# Side-chain edits to a minibinder against a zig-8-like Ig domain protein

The binder covers a largely nonpolar stretch of β-strands, with the adjoining loops, on Zwei Ig domain protein zig-8-like isoform X1 from Endopterygota. It is a helical minibinder of 82 residues. All structures and binding outcomes here come from computational prediction, not measurement.

Target sequence: MIMGEKRAVLCPRRRQVPLLVVTTLLVGVRTELVDPKFKEPIANVTAPVGREAILSCVVQDLAGYKVAWLRVDTQTILTIASHVITKNHRIAVSHSDHRTWFLHIREVRESDRGWYMCQINTDPMKSQIGYLEVVGE

Starting binder: SEERKEKIKEALEEYMEYQELFFKGGSDEELIEKAKKVNEKNKELEPDIKRKDPNELFLEAGGDPEKFVKLYKKDLKEVLSQ

Structure prediction before any mutation:
């Protein structure tokens, strides 16, 4: 029956599952995982060399999904959730109530100029991009 | 060169594996380790600007893994045929 994906919960558990399902629905657990959405595009940022740049990714209803920041131009994974992956010590991530996710780039350099992506691990994955412009002082 | 083509293939395969794990919601530990390996592979390739950026291909695919793989294979064929 199930030859496809690895989720082989094929056996109909109707005799046991219907009661659990009905109970779940009655107590309001029917509010399924909401599908996260971006509330707004990533605002492009302009920052002078040596200063801090902060890009914002605003997500509605993140639930248990994760947000990742990537540098598009260098194909570098910067952060996953609150973890900083990149070895670039000028990078940090923070958030406000799991809604606004901030990518911090300290001591901005010309080489930081470019596109940055915010991703949510929904199926299909959701993503949007923002641009960091770097100017001289 | 054939060695550089192989490195490009390895880097993109690593990235696709990371994307699969990220879609499935792998544990933070698994994602962190995979992501670090992706960054290491891409650092080895950073100067090559002839190939389309996998992140741009992923954006073009709308975040759909199947579309991404198709776009990635098309781009790889074009690069390797040069």
């Amino acid at each position: 029956m199930i030859m496809g994906e690895k989720r082989a919960v094929l056996c109909p558990r109707r005799r046991q599952v219907p009661l659990l399902v009905v109970t779940t629905l009655l107590v309001g657990v029917r509010t399924e995982l909401v599908d996260p959405k971006f509330k707004e595009p990533i605002a492009n940022v302009t920052a002078p060399v040596g200063r801090e740049a902060i890009l914002s990714c605003v997500v509605q209803d993140l639930a248990g999904y994760k947000v990742a920041w990537l540098r598009v131009d260098t194909q570098t994974i910067l952060t996953i959730a609150s973890h900083v992956i990149t070895k670039n010590h000028r990078i940090a991530v923070s958030h406000s109530d799991h809604r606004t996710w901030f990518l911090h780039i300290r001591e901005v350099r010309e080489s930081d100029r470019g596109w940055y992506m915010c991703q949510i691990n929904t199926d299909p994955m959701k993503s949007q991009i923002g641009y960091l412009e770097v100017v001289g002082e | 060169s054939e060695e550089r083509k192989e490195k490009i293939k390895e880097a993109l395969e690593e990235y696709m594996e990371y994307q699969e794990l990220f879609f499935k919601g792998g544990s933070d530990e698994e994602l962190i380790e995979k992501a670090k390996k992706v960054n290491e592979k891409n650092k080895e390739l950073e100067p090559d600007i002839k190939r389309k950026d996998p992140n741009e291909l992923f954006l073009e695919a709308g975040g759909d893994p199947e579309k991404f793989v198709k776009l990635y294979k098309k781009d790889l064929k074009e690069v390797l045929s040069q």

At the outset, binder helix 1 lies against target L70, I77, I80 and the Q119–M125 segment, while helix 2 covers target K66, Q75–I77, H83 and I85. Each variant is built on and compared with the template, the best design so far. Edits always refer to binder residues.

## Y15V+V69A

Y15V+V69A leaves predicted affinity about level. In helix 1, Y15 rests on target L70, whereas the smaller valine finds no steady partner. Position 69, in helix 4, has none in either form. The binder shifts and sheds contacts with target K66, Q119 and M125, at no evident net cost.

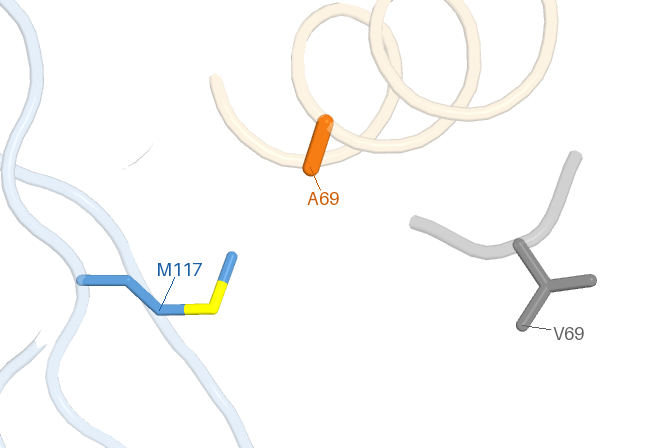
V69A near target M117, with the old binder laid onto the new pose; close-ups show the old side chain gray, the new one orange and target residues blue. These views use one predicted model apiece and draw its polar contacts as dashes; the text follows the consensus of the predictions, so the two can differ.

## F23E

Relative to the template, F23E makes the predicted interaction far stronger. In helix 1, F23 only leans on target M125. Glutamate keeps that contact and adds a hydrogen bond to the M125 backbone, which plausibly outweighs the nearby like charge of target D123. The pose also shifts, bringing binder F58 onto target W115 and binder F68 onto target V72, while binder F22 leaves target K66. This variant becomes the template.

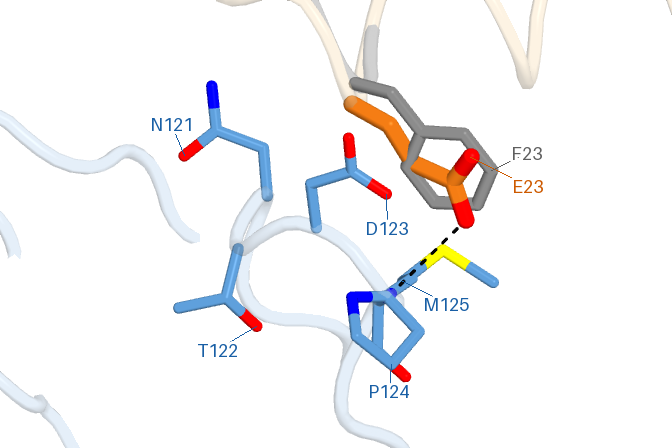
F23E beside target N121–M125.

## E23D

The modelled interaction probably suffers with E23D. Aspartate keeps the charge but is one methylene shorter, and it only grazes target N121, T122, D123 and M125. The lost backbone hydrogen bond suggests that reach matters here. E23 stays.

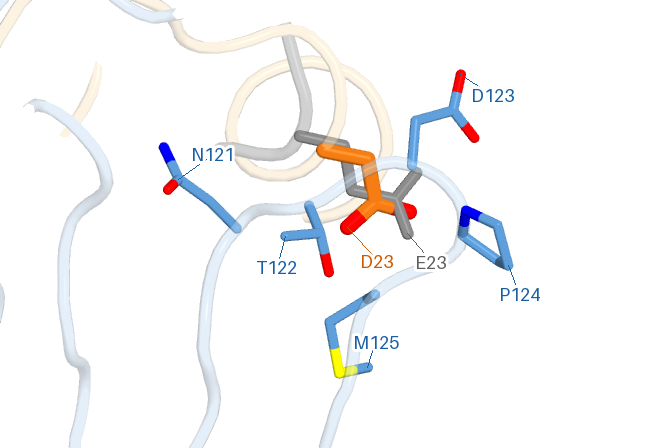
E23D beside target N121–M125.

## E23L+N39E

E23L+N39E is predicted to bind far worse than the template. The edits replace E23 and helix 2 residue N39, which hydrogen-bond to the backbone of target M125 and I77, respectively. The variant cannot be placed reliably, so its contacts are unknown and the loss cannot be divided between the edits.

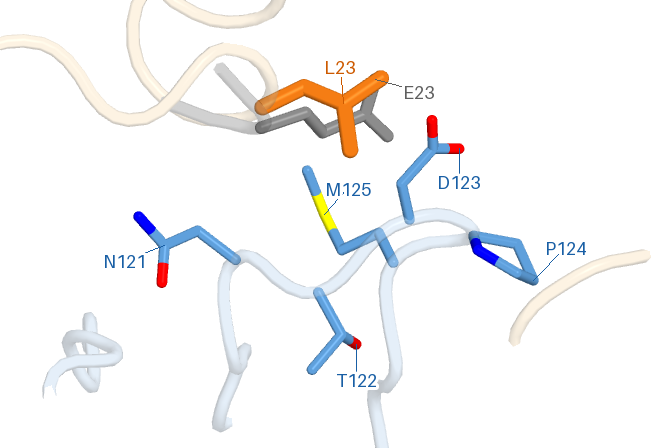
E23L with target N121–M125.

## Y72F+K73M

Y72F+K73M, in helix 4, has a roughly neutral influence on predicted binding. The ring at position 72 stays on target V72 and trades target M117 for Q75. K73 only brushes target M125, and methionine makes no lasting contact. The tyrosine hydroxyl appears dispensable in this setting, and the template is unchanged.

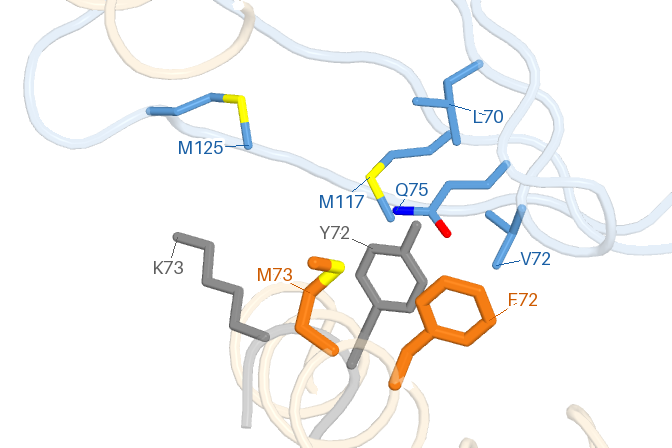
Y72F+K73M with target L70, V72, Q75, M117 and M125.

## N55V

The complex bearing N55V is expected to be looser than the template's. N55, in helix 3, hydrogen-bonds to target W115. The valine side chain cannot do so and gains no steady contact in return, which likely explains the loss.

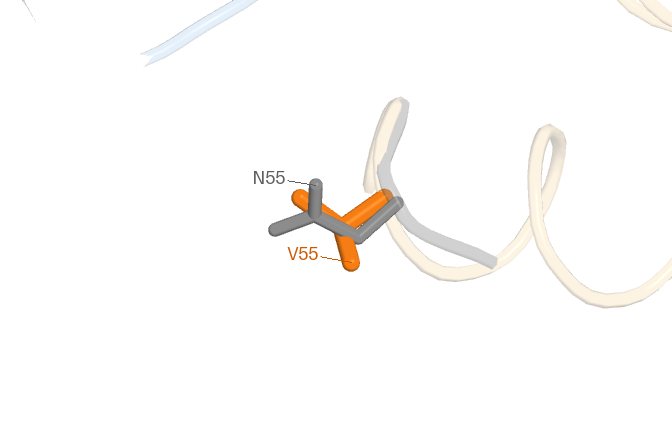
N55V, with the old binder laid onto the new pose and no target residue close enough to draw.

## N39F+F68Y

Predicted affinity falls sharply with N39F+F68Y. In the template, N39 fits against target T76 and I77 and bonds to the I77 backbone, while F68 in helix 4 covers target V72 and I129. No dependable binding arrangement emerges, and this variant alone cannot show which edit is responsible.

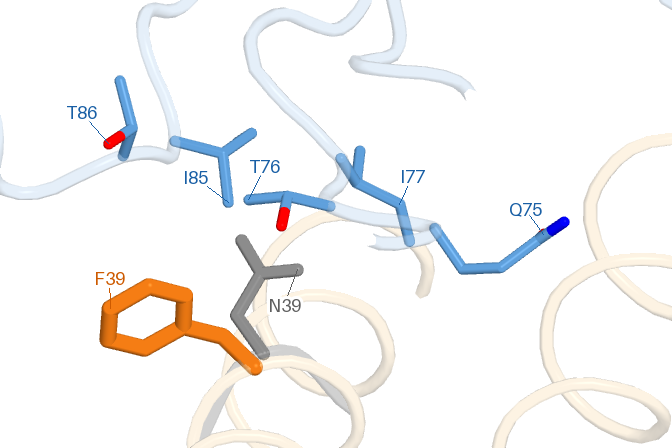
N39F with target Q75–I77, I85 and T86.

## F22Y

F22Y weakens the predicted interaction. F22, in helix 1, nestles among target A68, Q119, I120, N121 and M125. Tyrosine keeps these contacts and adds hydrogen bonds to the backbone of target K66, A68 and Q119. The contacts therefore do not explain the loss, although burying a hydroxyl may cost more than the new bonds repay.

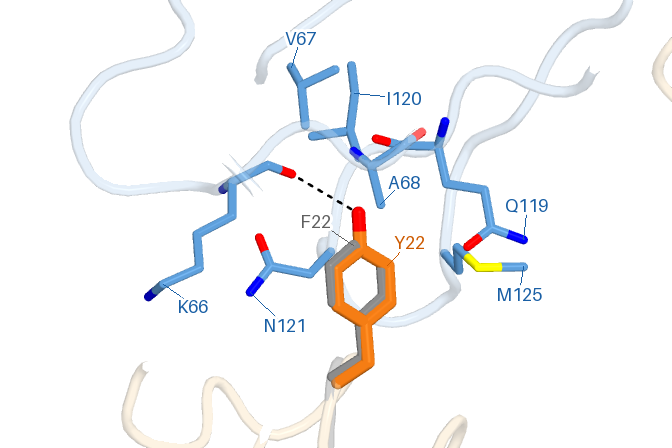
F22Y among target K66–A68, Q119–N121 and M125.

## K36G

The modelled interaction is essentially unaffected by K36G. Both lysine and glycine merely skim target I85 from helix 2, so this side chain seems to contribute little. The template keeps K36.

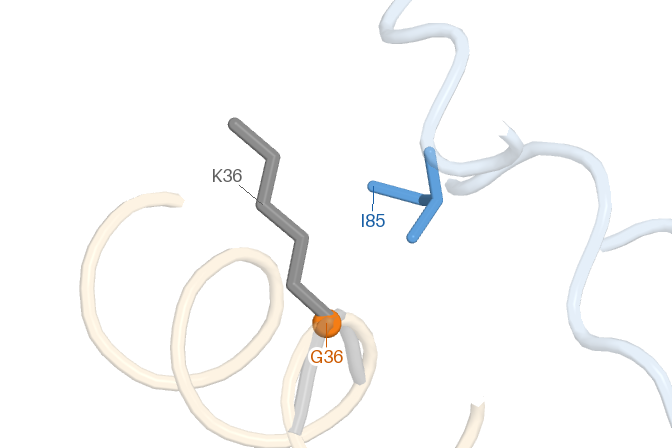
K36G beside target I85.

## Y15K+R51L

Y15K+R51L is predicted to bind about as well as the template. Lysine at position 15 reduces the contact with target L70 to a graze. In the loop before helix 3, leucine settles against target Q75, which R51 only brushes. A small loss and gain may cancel, or neither may matter.

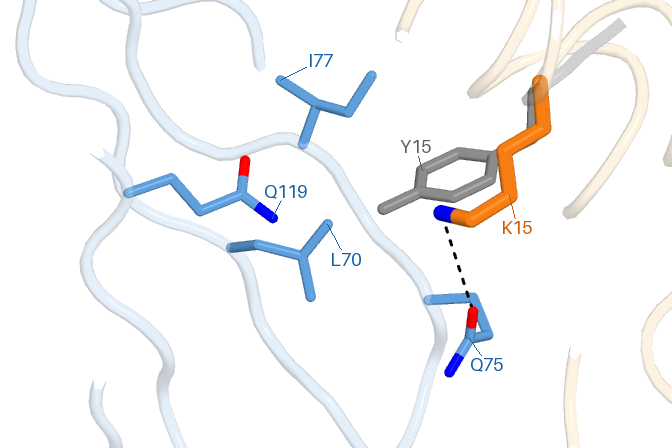
Y15K with target L70, Q75, I77 and Q119.

## L31Q

L31Q, in helix 2, disfavors binding in the prediction. Leucine sits against target K66 and I80, whereas polar glutamine scarcely meets either. Binder D28 also loses its hold on target H83, although binder F22 regains target K66. A nonpolar side chain seems to keep this end of the helix seated.

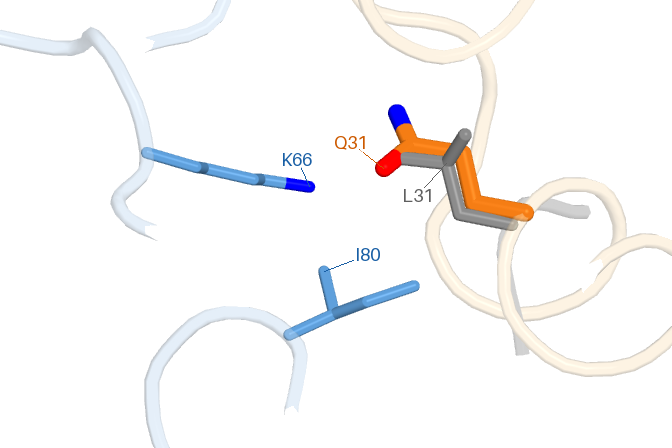
L31Q beside target K66 and I80.

## N39F

The modelled complex with N39F alone is far looser than the template's. Phenylalanine gives up target T76, I77 and the backbone hydrogen bond, and lies against target K87 instead. The site apparently needs a compact polar group. This edit could by itself account for the earlier N39F+F68Y result.

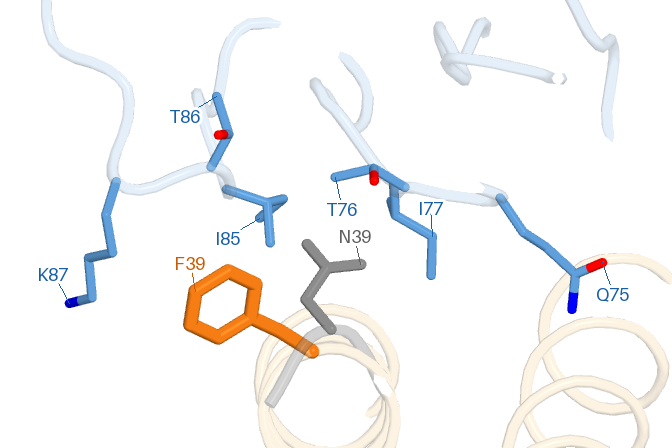
N39F with target Q75–I77 and I85–K87.

## E23L+E46K

Predicted affinity drops with E23L+E46K. Leucine still touches target M125 but cannot make the side-chain hydrogen bond to its backbone. Position 46, in helix 2, has no steady target partner as glutamate or lysine. The lost bond is the likelier cause, though the edits are not separated.

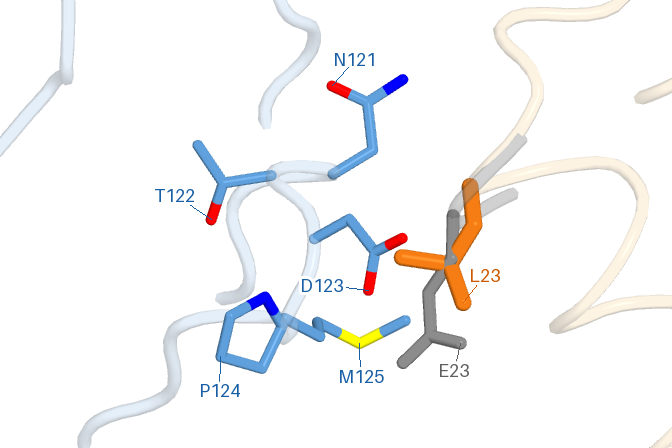
E23L beside target N121–M125.

## E46M

Relative to the template, E46M strengthens the predicted interaction. Where glutamate has no stable contact, methionine reaches target T74. Its flexible, nonpolar side chain plausibly extends the buried surface at this edge of the interface. E46M joins F23E in the template.

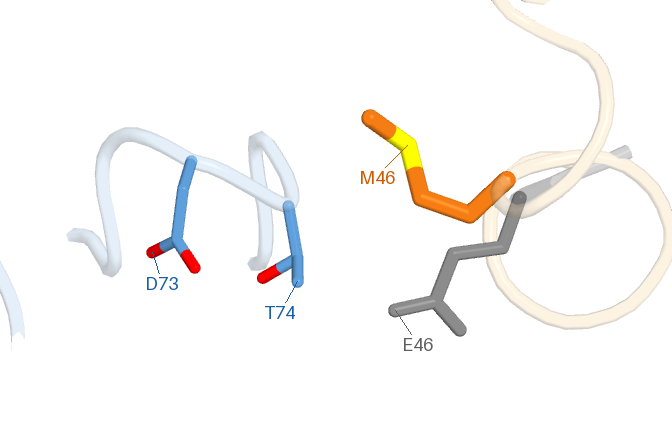
E46M beside target D73 and T74.

## L76T

The computed interaction suffers with L76T. L76, in helix 4, has no steady target contact. Threonine only grazes target Q75, and binder Q19 gains contact with target M125. These changes do not explain the loss; a β-branched polar residue may support the helical bundle less well.

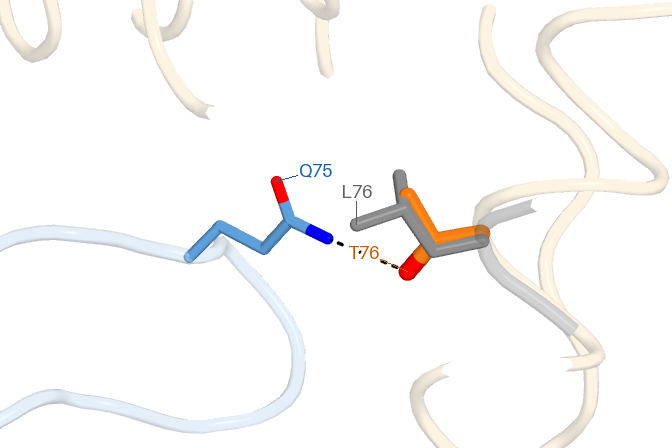
L76T near target Q75.

## G25N+F58L

G25N+F58L is predicted to bind worse than the template. In the loop after helix 1, G25 hardly meets target N121, whereas asparagine hydrogen-bonds to target K66 and N121, and binder G26 also bonds to K66. In helix 3, however, leucine keeps target W115 but loses I129, and binder F68 leaves target V72. The lost nonpolar contact may outweigh the polar gains, though replacing a loop glycine could also impose strain.

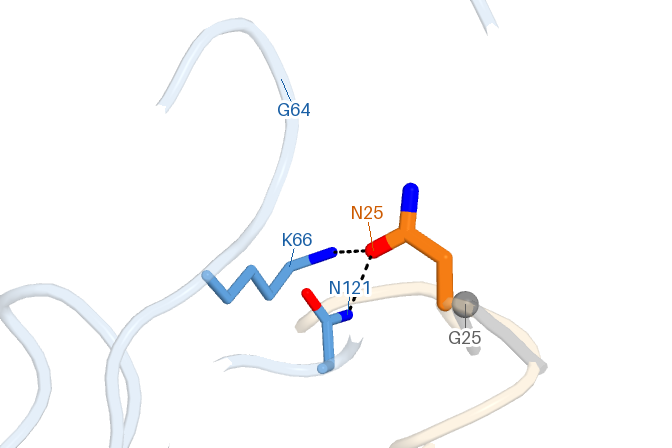
G25N with target G64, K66 and N121.

## F58Y+P65S

F58Y+P65S favors binding in the prediction. Tyrosine preserves the aromatic contact with target W115 and I129. In helix 4, P65 only skims target I129, whereas serine lies against target Q128 and hydrogen-bonds to the I129 backbone, as proline cannot. That bond is a plausible source of the gain, but neither edit is tested alone. Both enter the template.

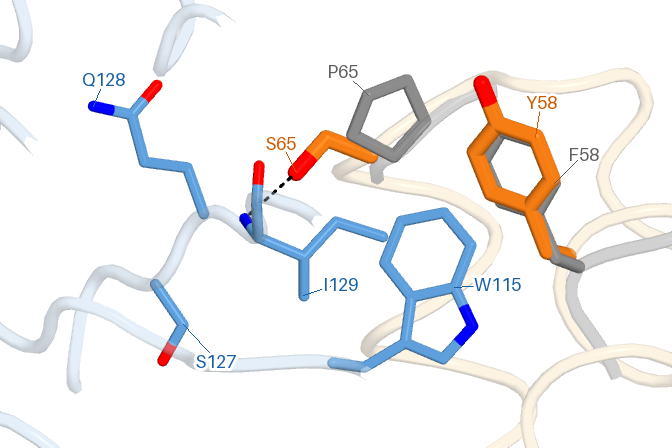
F58Y+P65S with target W115 and S127–I129.

## R51Q

The complex bearing R51Q is expected to be looser than the template's. Arginine now hydrogen-bonds to target Q75, and glutamine does too. However, binder Y15 and Y72 both lose their contacts with Q75, while binder Q19 gains target M125. The loss may thus be indirect, through a looser arrangement around Q75. R51 stays.

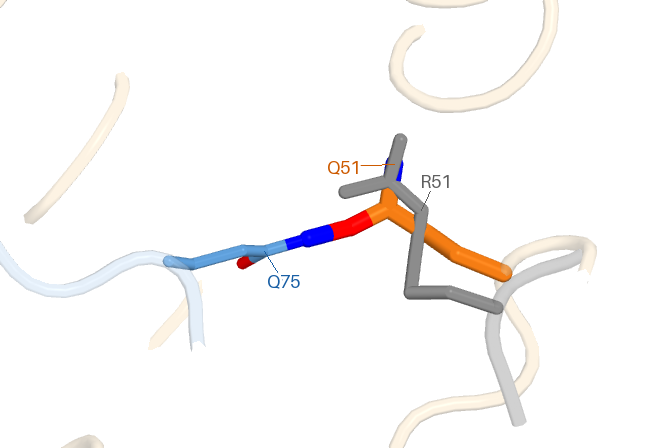
R51Q beside target Q75.

## The resulting design

The best design carries F23E+E46M+F58Y+P65S. It is predicted to bind far better than the starting binder, and its interface is modelled with confidence.

Final binder: SEERKEKIKEALEEYMEYQELFEKGGSDEELIEKAKKVNEKNKELMPDIKRKDPNELYLEAGGDSEKFVKLYKKDLKEVLSQ

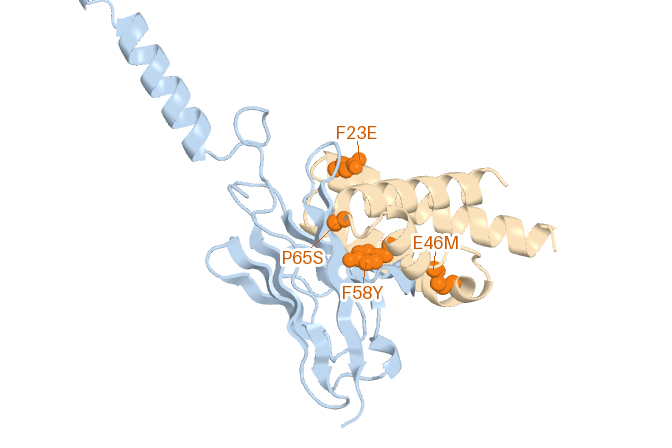
The final complex, with the target pale blue, the binder pale orange and side chains that differ from the start as orange spheres.

## What the target wants from a binder

The predictions favor well-placed hydrogen bonds to the target's exposed backbone: from binder E23 to target M125, from binder N39 to target I77 and, less certainly, from binder S65 to target I129. Position 23 does best with the length and polarity of glutamate, and position 39 with asparagine. Binder N55 and R51 are worth keeping as polar partners for target W115 and Q75.

Around these bonds, the predictions favor nonpolar cover. Binder F22 fills the site between target A68 and M125, L31 meets target I80, M46 reaches target T74, and an aromatic ring at position 58 spans target W115 and I129. Binder positions 15, 36, 69, 72 and 73 appear tolerant of the edits tried.

The predictions disfavor a bulky ring at position 39, a shorter or nonpolar side chain at 23, a hydroxyl on the ring at 22, and polar replacements for L31 or L76. Added hydrogen bonds alone do not ensure a predicted gain, as F22Y and G25N+F58L show.